# Binding the F21, E72 and W77 surface of an ArsR family regulator

## The site and the starting binder

The target is an ArsR family transcriptional regulator, a member of a family of DNA-binding repressors, many of which respond to metal ions. Its chemical problem is a mixed surface. Strand residues F55, I57 and I64 offer greasy packing, but polar Q62 sits among them. F21 and S22 lie in a loop to one side. A helix presents R68, I69, E72, V73, L76 and W77, so charge and bulky apolar groups occur close together. A binder has to cover the greasy parts without leaving the charged and polar ones unanswered.

Target sequence: MKLKGEEIDRKILEYLEKIPFSATTEMIAKAIGVAWYSAQMHLHKLEKEGKVKFFRIGRQNQWILAGRIKNEVAMLWGNFSKKSLQKH

The starting binder is a small helical protein of 93 residues. Helix 1 brings F4, E5 and F8 to the F21 region. Helix 2 places R26 in a salt bridge with the target's E72, and Q30 and A33 near L76 and W77. Helix 4 does most of the remaining work, with T77, I81 and I85 over the strands and Q78 hydrogen-bonded to S22.

Starting binder sequence: MPTFEELFKNDPELQRVLDNALRKLRGGAQAAAASGKPPSKKELREVFRSNMREVRKARRVLKKLGYPKEVIDRAGTQLEIFAHILVEELKKQ

Folding the sequences together gives this model.
Amino acid sequence: MKLKGEEIDRKILEYLEKIPFSATTEMIAKAIGVAWYSAQMHLHKLEKEGKVKFFRIGRQNQWILAGRIKNEVAMLWGNFSKKSLQKH
Amino acid sequence: MPTFEELFKNDPELQRVLDNALRKLRGGAQAAAASGKPPSKKELREVFRSNMREVRKARRVLKKLGYPKEVIDRAGTQLEIFAHILVEELKKQ
């Protein structure tokens, strides 16, 4: 096999950083050029490392960067940006 | 045909529907948290059910506006994921 596991992990994270939403295991596997089961294995590894989060939506395995979740949590609890206070 | 990705970035009408739905989801979670006590399992279930009603409403709005099924499904999936995120955050209280 040409791709090393660390390279697969990097490609997964790189792809997810380019999109503003979640992706299925199928979408990720296609985007980085690996078999579905390989993408799924590496995604579970990344989840254990806290880098991605898994959601089961219907029959789909959906993955999102952990950092995007952090941003939504910050918006929920009002980690308020001072930009809105500085009116022109 | 524009992709969901293109519409999400460039279509103000899709953005407005999603922003409105997200605002309602956040509002429900904030109201549940405002008591200052941890929500019960029953309250968490009700917050999630209420959020999923808002997701279904948003899907119906997109259908009325004529968006293709693929776009509606993708939008609904993202909103459902945020509904899960909000409930998980409430559990941490």

Structures and binding changes alike are computed here; none has been measured.

## Helix 4 across the loop and strands

The first mutant is R74W. In the starting design, R74 on helix 4 makes only marginal contact with the target's F21, S22 and M27. The mutant ranks lower, and the working design keeps R74. The model gives no trustworthy placement for W74, so its contacts cannot be read. Tryptophan is bulky and uncharged, which may suit this polar loop edge less well than arginine.

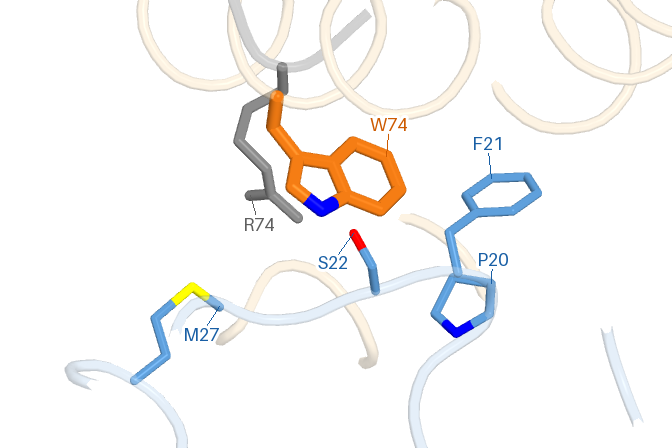
Close-up of R74W near the target's P20, F21, S22 and M27, with the old side chain in gray, the new one in orange and the target's residues in blue. Each close-up shows one of several predicted models, with close polar atoms joined by dashes; a bond that most other predictions lack is treated as absent in the text.

The next mutant, I81Y + E88H, changes two more helix 4 residues. I81 packs on the target's F55, I57 and Q62, while E88 forms a salt bridge with K53. The pair is computed to be strongly unfavorable, and both replacements are dropped. Again no reliable pose emerges. Tyrosine is larger than isoleucine and histidine lacks glutamate's negative charge, so either change could contribute; the pair does not separate them.

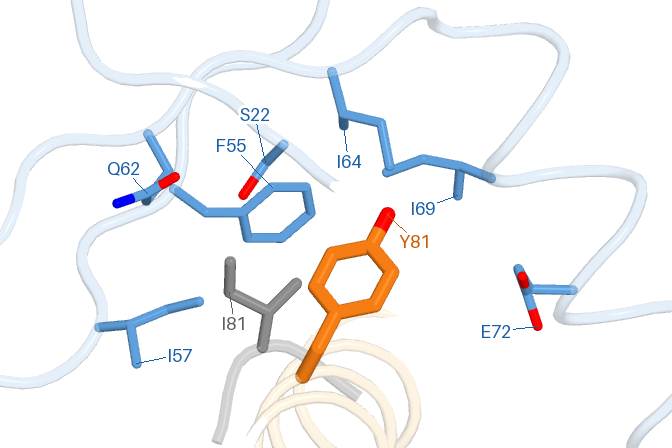
Close-up of I81Y with the target's S22, F55, I57, Q62, I64, I69 and E72.

## Helices 1 and 2 near F21 and E72

E5Q + R26H + Q30V + F82H spreads over three helices. E5 packs on the target's F21, R26 pairs with E72, Q30 packs on L76 and hydrogen-bonds to its backbone, and F82 packs on E72. The mutant ranks lower, so the working design stays as it was. The binder shifts in its pose: Q5 and H26 make only slight contacts, V30 packs on L76 and F80, and H82 packs on F21 and hydrogen-bonds to E72. One likely factor is the lost salt bridge, since histidine is a less dependable positive partner than arginine.

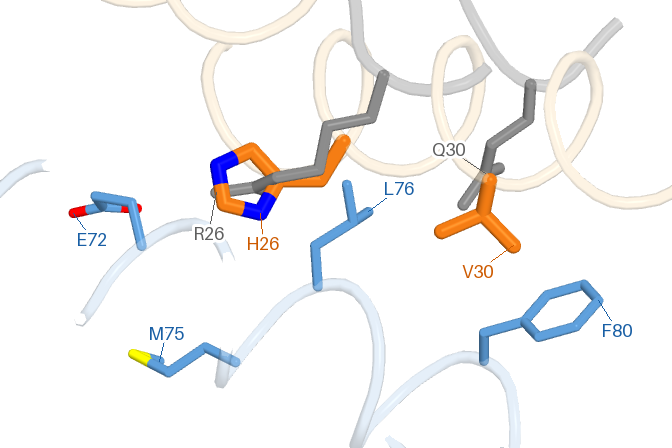
Close-up of R26H and Q30V with the target's E72, M75, L76 and F80.

L18F is a single replacement on helix 2, where L18 has no steady contact with the target. Predicted affinity is higher, and F18 is carried forward. The new side chain packs on F21, and its larger aromatic surface probably explains the gain. This comes despite the loss of the salt bridge between E88 and K53, while E5 moves its packing from F21 to I19 and P20.

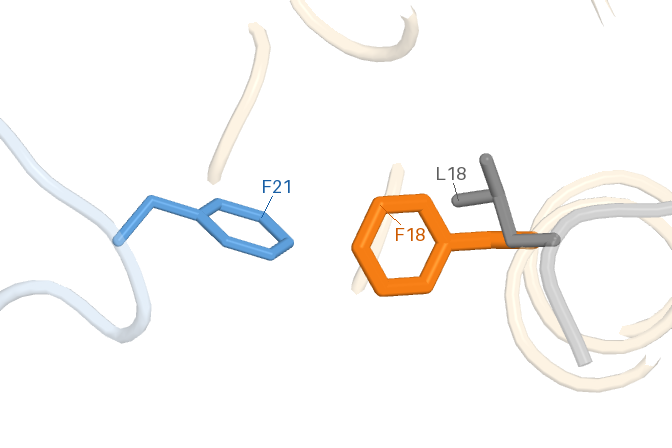
Close-up of L18F with the target's F21.

## I85 and E88 on helix 4

I85V + E88V works on neighboring turns of helix 4. I85 packs on the target's F55 and I69; E88, its salt bridge already gone, has only light contact with K53 and F55. Predicted binding is essentially unchanged, and the working design keeps both original residues. V85 holds the same two contacts, while V88 has no steady one. Valine is still apolar, which may be why position 85 tolerates it, although offsetting effects within the pair cannot be excluded.

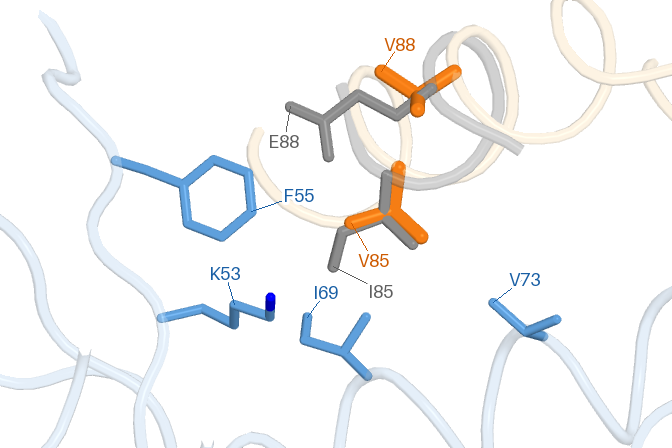
Close-up of I85V and E88V with the target's K53, F55, I69 and V73.

## Helix 1 against F21

F8Y + L90I joins a helix 1 residue to one near the end of helix 4. F8 packs on the target's F21, and L90 has only a weak contact with W77. The mutant ranks higher, and both replacements enter the working design. Y8 keeps its packing on F21, and I90 now packs on W77. Tyrosine retains the aromatic ring and adds a polar hydroxyl, which may help at this loop, but the gain belongs to the pair.

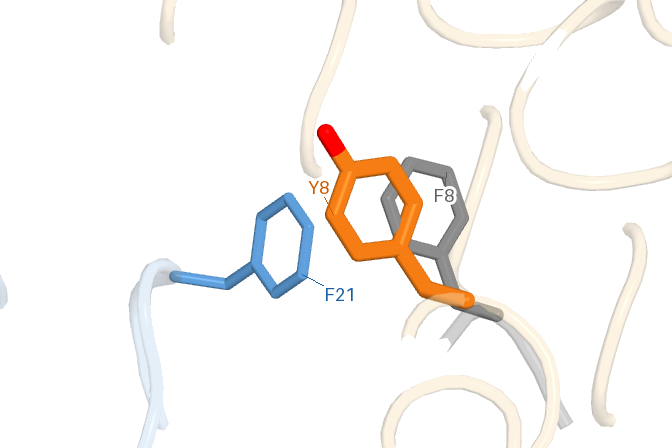
Close-up of F8Y with the target's F21.

F4I + E5L replaces two adjacent helix 1 residues. F4 packs on the target's F21, and E5 packs on I19. The mutant is predicted to diminish binding greatly, and neither replacement is kept. The pose shifts: I4 packs on E72 and makes a hydrogen bond to it through its own backbone, L5 has little contact, and both Y8 and F18 lose F21. Isoleucine cannot supply the aromatic ring of phenylalanine, a plausible part of the loss.

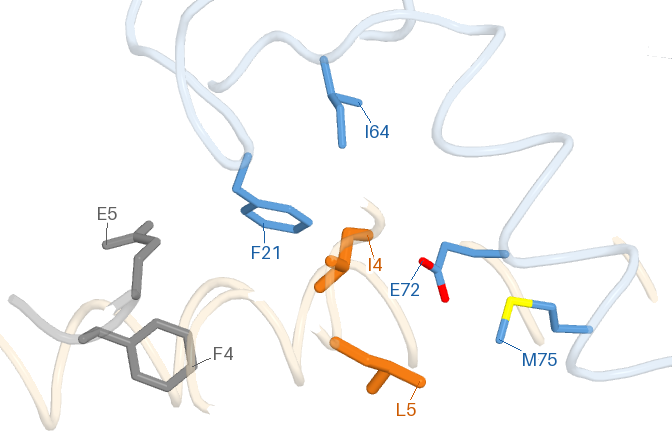
Close-up of F4I and E5L, with the old binder laid onto the new pose, showing the target's F21, I64, E72 and M75.

## Helix 2 between F21 and W77

F18L + A33V makes two apolar replacements on helix 2. F18 packs on the target's F21, and A33 packs on W77 and F80. The mutant ranks far lower, leaving F18 and A33 in place. Both new residues keep those same contacts, so the contacts alone do not account for so large a loss. The smaller, non-aromatic leucine may pack less fully on F21, and valine's extra bulk at 33 may also cost something.

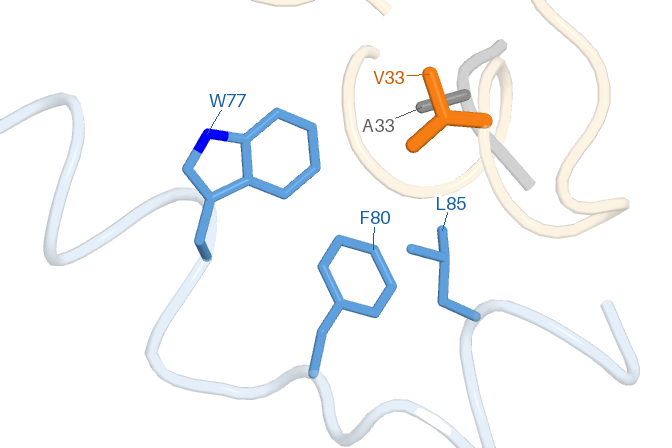
Close-up of A33V with the target's W77, F80 and L85.

## Y8, T77 and Q78 around the S22 loop

Y8F + Q78E returns position 8 to phenylalanine and gives helix 4 a new negative charge. Y8 packs on the target's F21; Q78 packs on F21 and S22 and hydrogen-bonds to S22 and its backbone. There is a large predicted loss, and the working design keeps Y8 and Q78. F8 still packs on F21, and E78 retains the hydrogen bonds while gaining a salt bridge with R68. The contacts therefore leave the result unexplained: an added salt bridge does not guarantee a better design.

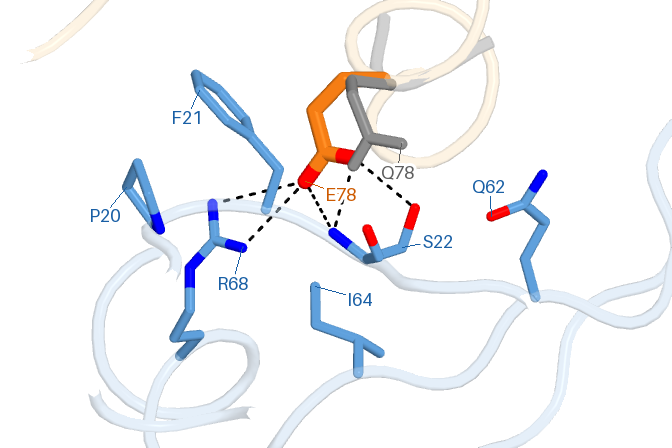
Close-up of Q78E with the target's P20, F21, S22, Q62, I64 and R68.

S35G + S40T + T77V + Q78R combines two loop residues that have no steady target contact with two helix 4 residues that do. T77 packs on the target's I57 and Q62, and Q78 makes its usual contacts with F21 and S22. The mutant is computed to be unfavorable, so none of the four is adopted. V77 keeps its packing, but R78 retains only F21, and the shifted pose costs F4, Y8 and F18 their contacts with F21. Loss of glutamine's hydrogen bonds to S22 is one likely contributor.

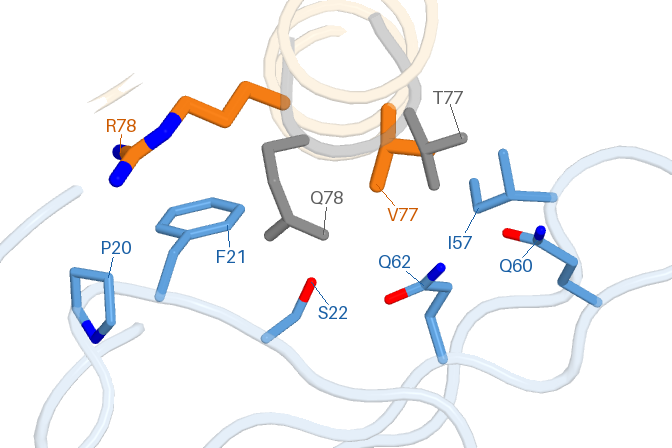
Close-up of Q78R and T77V with the target's P20, F21, S22, I57, Q60 and Q62.

Y8F + T77V tests two of these replacements together. Y8 packs on the target's F21, and T77 packs on I57 and Q62. Predicted affinity is lower, and the working design is unchanged. Both new residues keep the old contacts, though Q78 no longer packs on S22. Each replacement removes a hydroxyl group, so lost polarity is a possible reason, but the pair cannot show which position matters more.

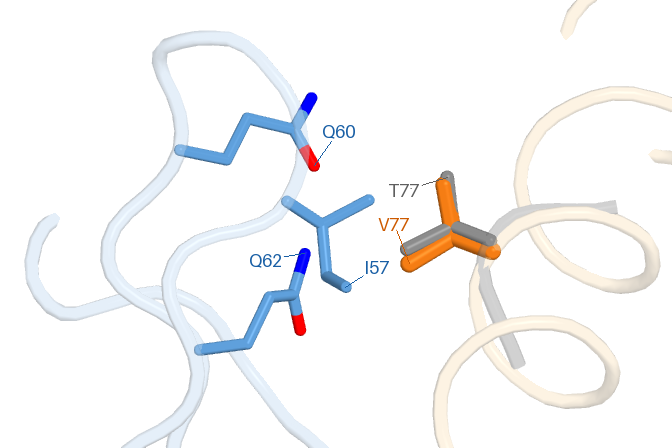
Close-up of T77V with the target's I57, Q60 and Q62.

## E89 beside V73 and W77

E89D shortens a helix 4 side chain by one carbon while keeping its charge. E89 packs on the target's V73, L76 and W77 and hydrogen-bonds to W77. This single replacement is predicted to diminish binding greatly, and E89 remains. D89 holds the hydrogen bond and V73 but loses L76 and W77 as packing partners, probably because it is shorter.

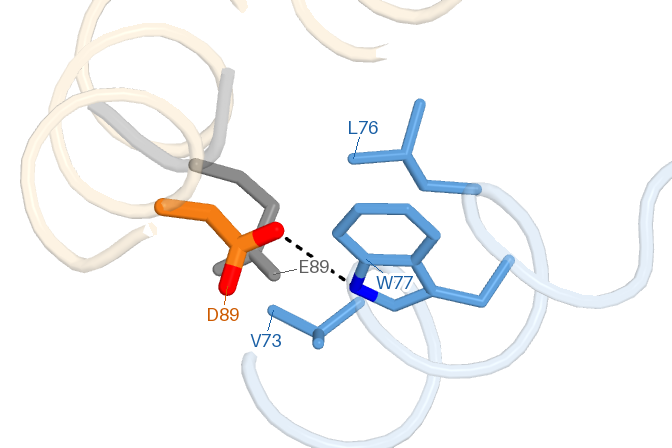
Close-up of E89D with the target's V73, L76 and W77.

## Positions 81 and 84 over the strands

I81V + H84N alters the strand-facing side of helix 4. I81 packs on the target's F55, I57 and Q62, and H84 packs on F55. The mutant is predicted to boost binding, and V81 and N84 both join the working design. V81 gives up F55 but packs on S22 as well as I57 and Q62; N84 stays on F55. Both new side chains are smaller, which may ease the fit here, though their shares of the gain are unknown.

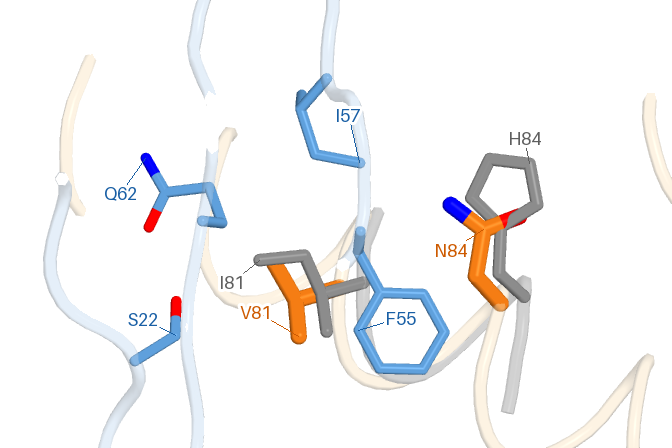
Close-up of I81V and H84N with the target's S22, F55, I57 and Q62.

## The end of helix 4 and its neighbors

G28L + I72V + E89A + I90L is a broader mutant. G28 and I72 have no steady target contact, E89 packs on the target's V73, L76 and W77 with a hydrogen bond to W77, and I90 packs on W77. The combination ranks higher, and all four replacements are carried forward. In the shifted pose, A89 packs on E72 and V73 and its backbone hydrogen-bonds to W77, while L90 packs on L76. R74 also gains a hydrogen bond to Q62. Removing a negative charge close to E72 may help, but four changes share the result.

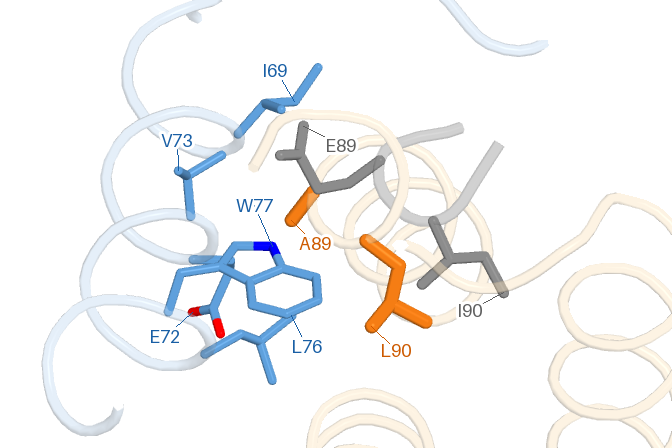
Close-up of E89A and I90L with the target's I69, E72, V73, L76 and W77.

A89E restores glutamate alone. A89 packs on the target's E72 and V73, with its backbone hydrogen-bonded to W77. The mutant ranks lower, and the working design keeps A89. E89 recovers its packing on V73, L76 and W77 and its hydrogen bond to W77, yet these contacts do not compensate. Repulsion between the restored charge and E72 is a reasonable inference, and this test does isolate a preference for alanine in the present design.

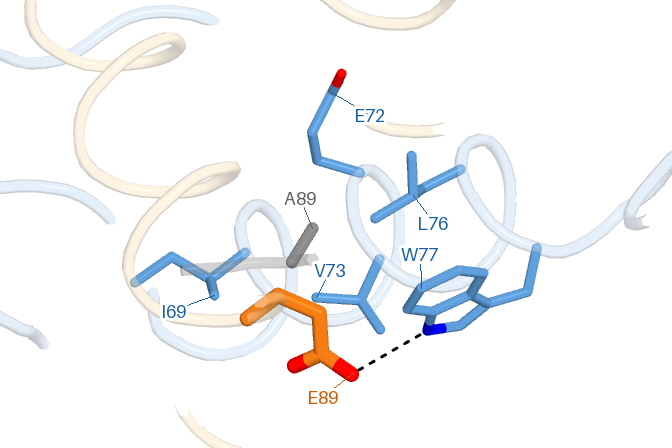
Close-up of A89E with the target's I69, E72, V73, L76 and W77.

## R26 and E72

F4Y + R26K makes two conservative replacements. F4 packs on the target's F21, and R26 forms a salt bridge with E72. Predicted affinity is much lower, so both original residues stay. Y4 still packs on F21 and K26 still pairs with E72, although A29 loses L76 and P39 loses W77. The direct contacts do not explain the size of the drop, and the pair does not assign it.

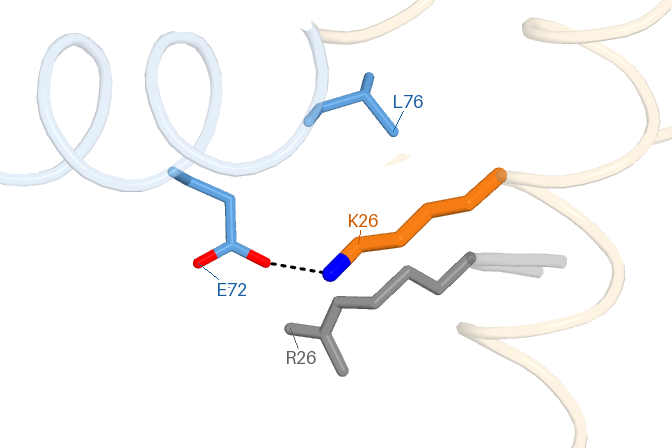
Close-up of R26K with the target's E72 and L76.

## E80 and E88 near the strands

E80D + E88T trims two helix 4 side chains. E80 packs on the target's I57, and E88 now packs on F55 and I69. The mutant is computed to be highly unfavorable and is set aside. D80 still packs on I57, but T88 has no steady contact, perhaps because threonine is too short to cover the same surface. R74 also loses its hydrogen bond to Q62.

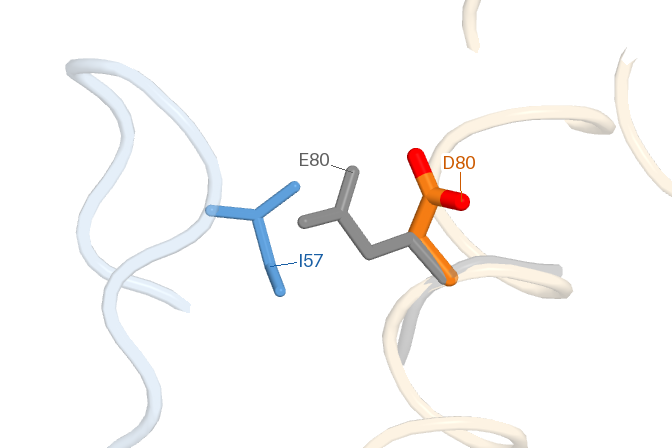
Close-up of E80D with the target's I57.

## E5 and the center of helix 4

E5R + I85P pairs a charge reversal on helix 1 with a proline in helix 4. E5 packs on the target's F21; I85 packs on F55, I64, R68, I69 and E72. There is a large predicted loss, and the working design retains E5 and I85. Neither new residue has a dependable modelled position. Proline disrupts helices, so I85P is a likely contributor, but the effect of E5R remains unresolved.

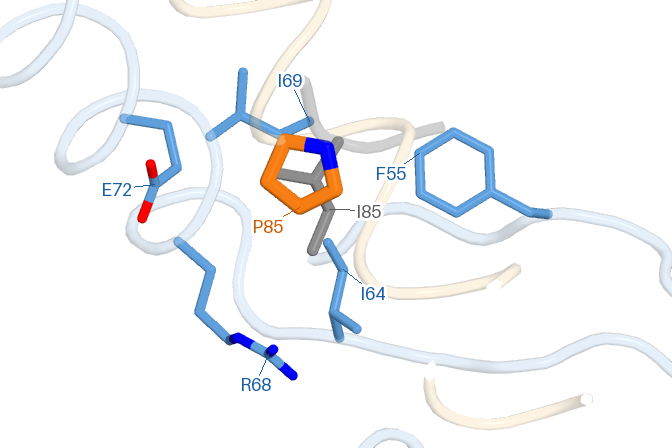
Close-up of I85P, with the variant laid onto the earlier design's pose, showing the target's F55, I64, R68, I69 and E72.

## The final design

The best design overall is the one formed by G28L + I72V + E89A + I90L on top of the earlier accepted replacements. Relative to the start, it carries F8Y, L18F, G28L, I72V, I81V, H84N and E89A; position 90 is leucine again. It ranks far higher than the starting binder, and its interface is modelled with confidence. Whether it binds in reality is unknown.

Final binder sequence: MPTFEELYKNDPELQRVFDNALRKLRGLAQAAAASGKPPSKKELREVFRSNMREVRKARRVLKKLGYPKEVVDRAGTQLEVFANILVEALKKQ

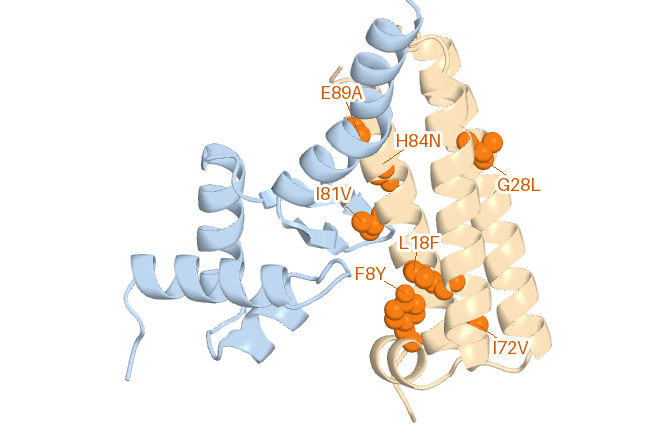
The whole final complex, with the target in pale blue, the binder in pale orange and the side chains that differ from the start as orange spheres.

## What this target wants from a binder

Around the target's F21, the predictions favor aromatic side chains at binder positions 4, 8 and 18. The evidence is clearest for F18, which improves the design on its own. Y8 arrives in a favorable pair, and both mutants that reverse it rank lower, but always with another change. F4 and E5 are best left alone on present evidence, since every mutant touching them loses in company.

Facing E72, R26 is the favored partner: histidine and lysine both appear in losing combinations. Next to the S22 loop, Q78 offers hydrogen bonds that arginine loses, while glutamate keeps them and still ranks lower within its pair. T77 and R74 also merit keeping; tryptophan at 74 is unfavorable by itself.

Over F55, I57 and I69, the predictions favor compact apolar residues on helix 4. Valine at 81 belongs to a gain and tyrosine to a large loss. At 85, isoleucine covers the surface well, valine appears tolerable, and proline is a risk. E80 is worth keeping, while the need at 88 is less settled.

Near V73 and W77, small, uncharged alanine is favored at 89 in the final setting, with leucine at 90 packing on L76. The main things to avoid are an acidic side chain at 89, bulk forced against the strands, helix-breaking residues in helix 4, and the assumption that one more salt bridge or hydrogen bond must improve predicted binding.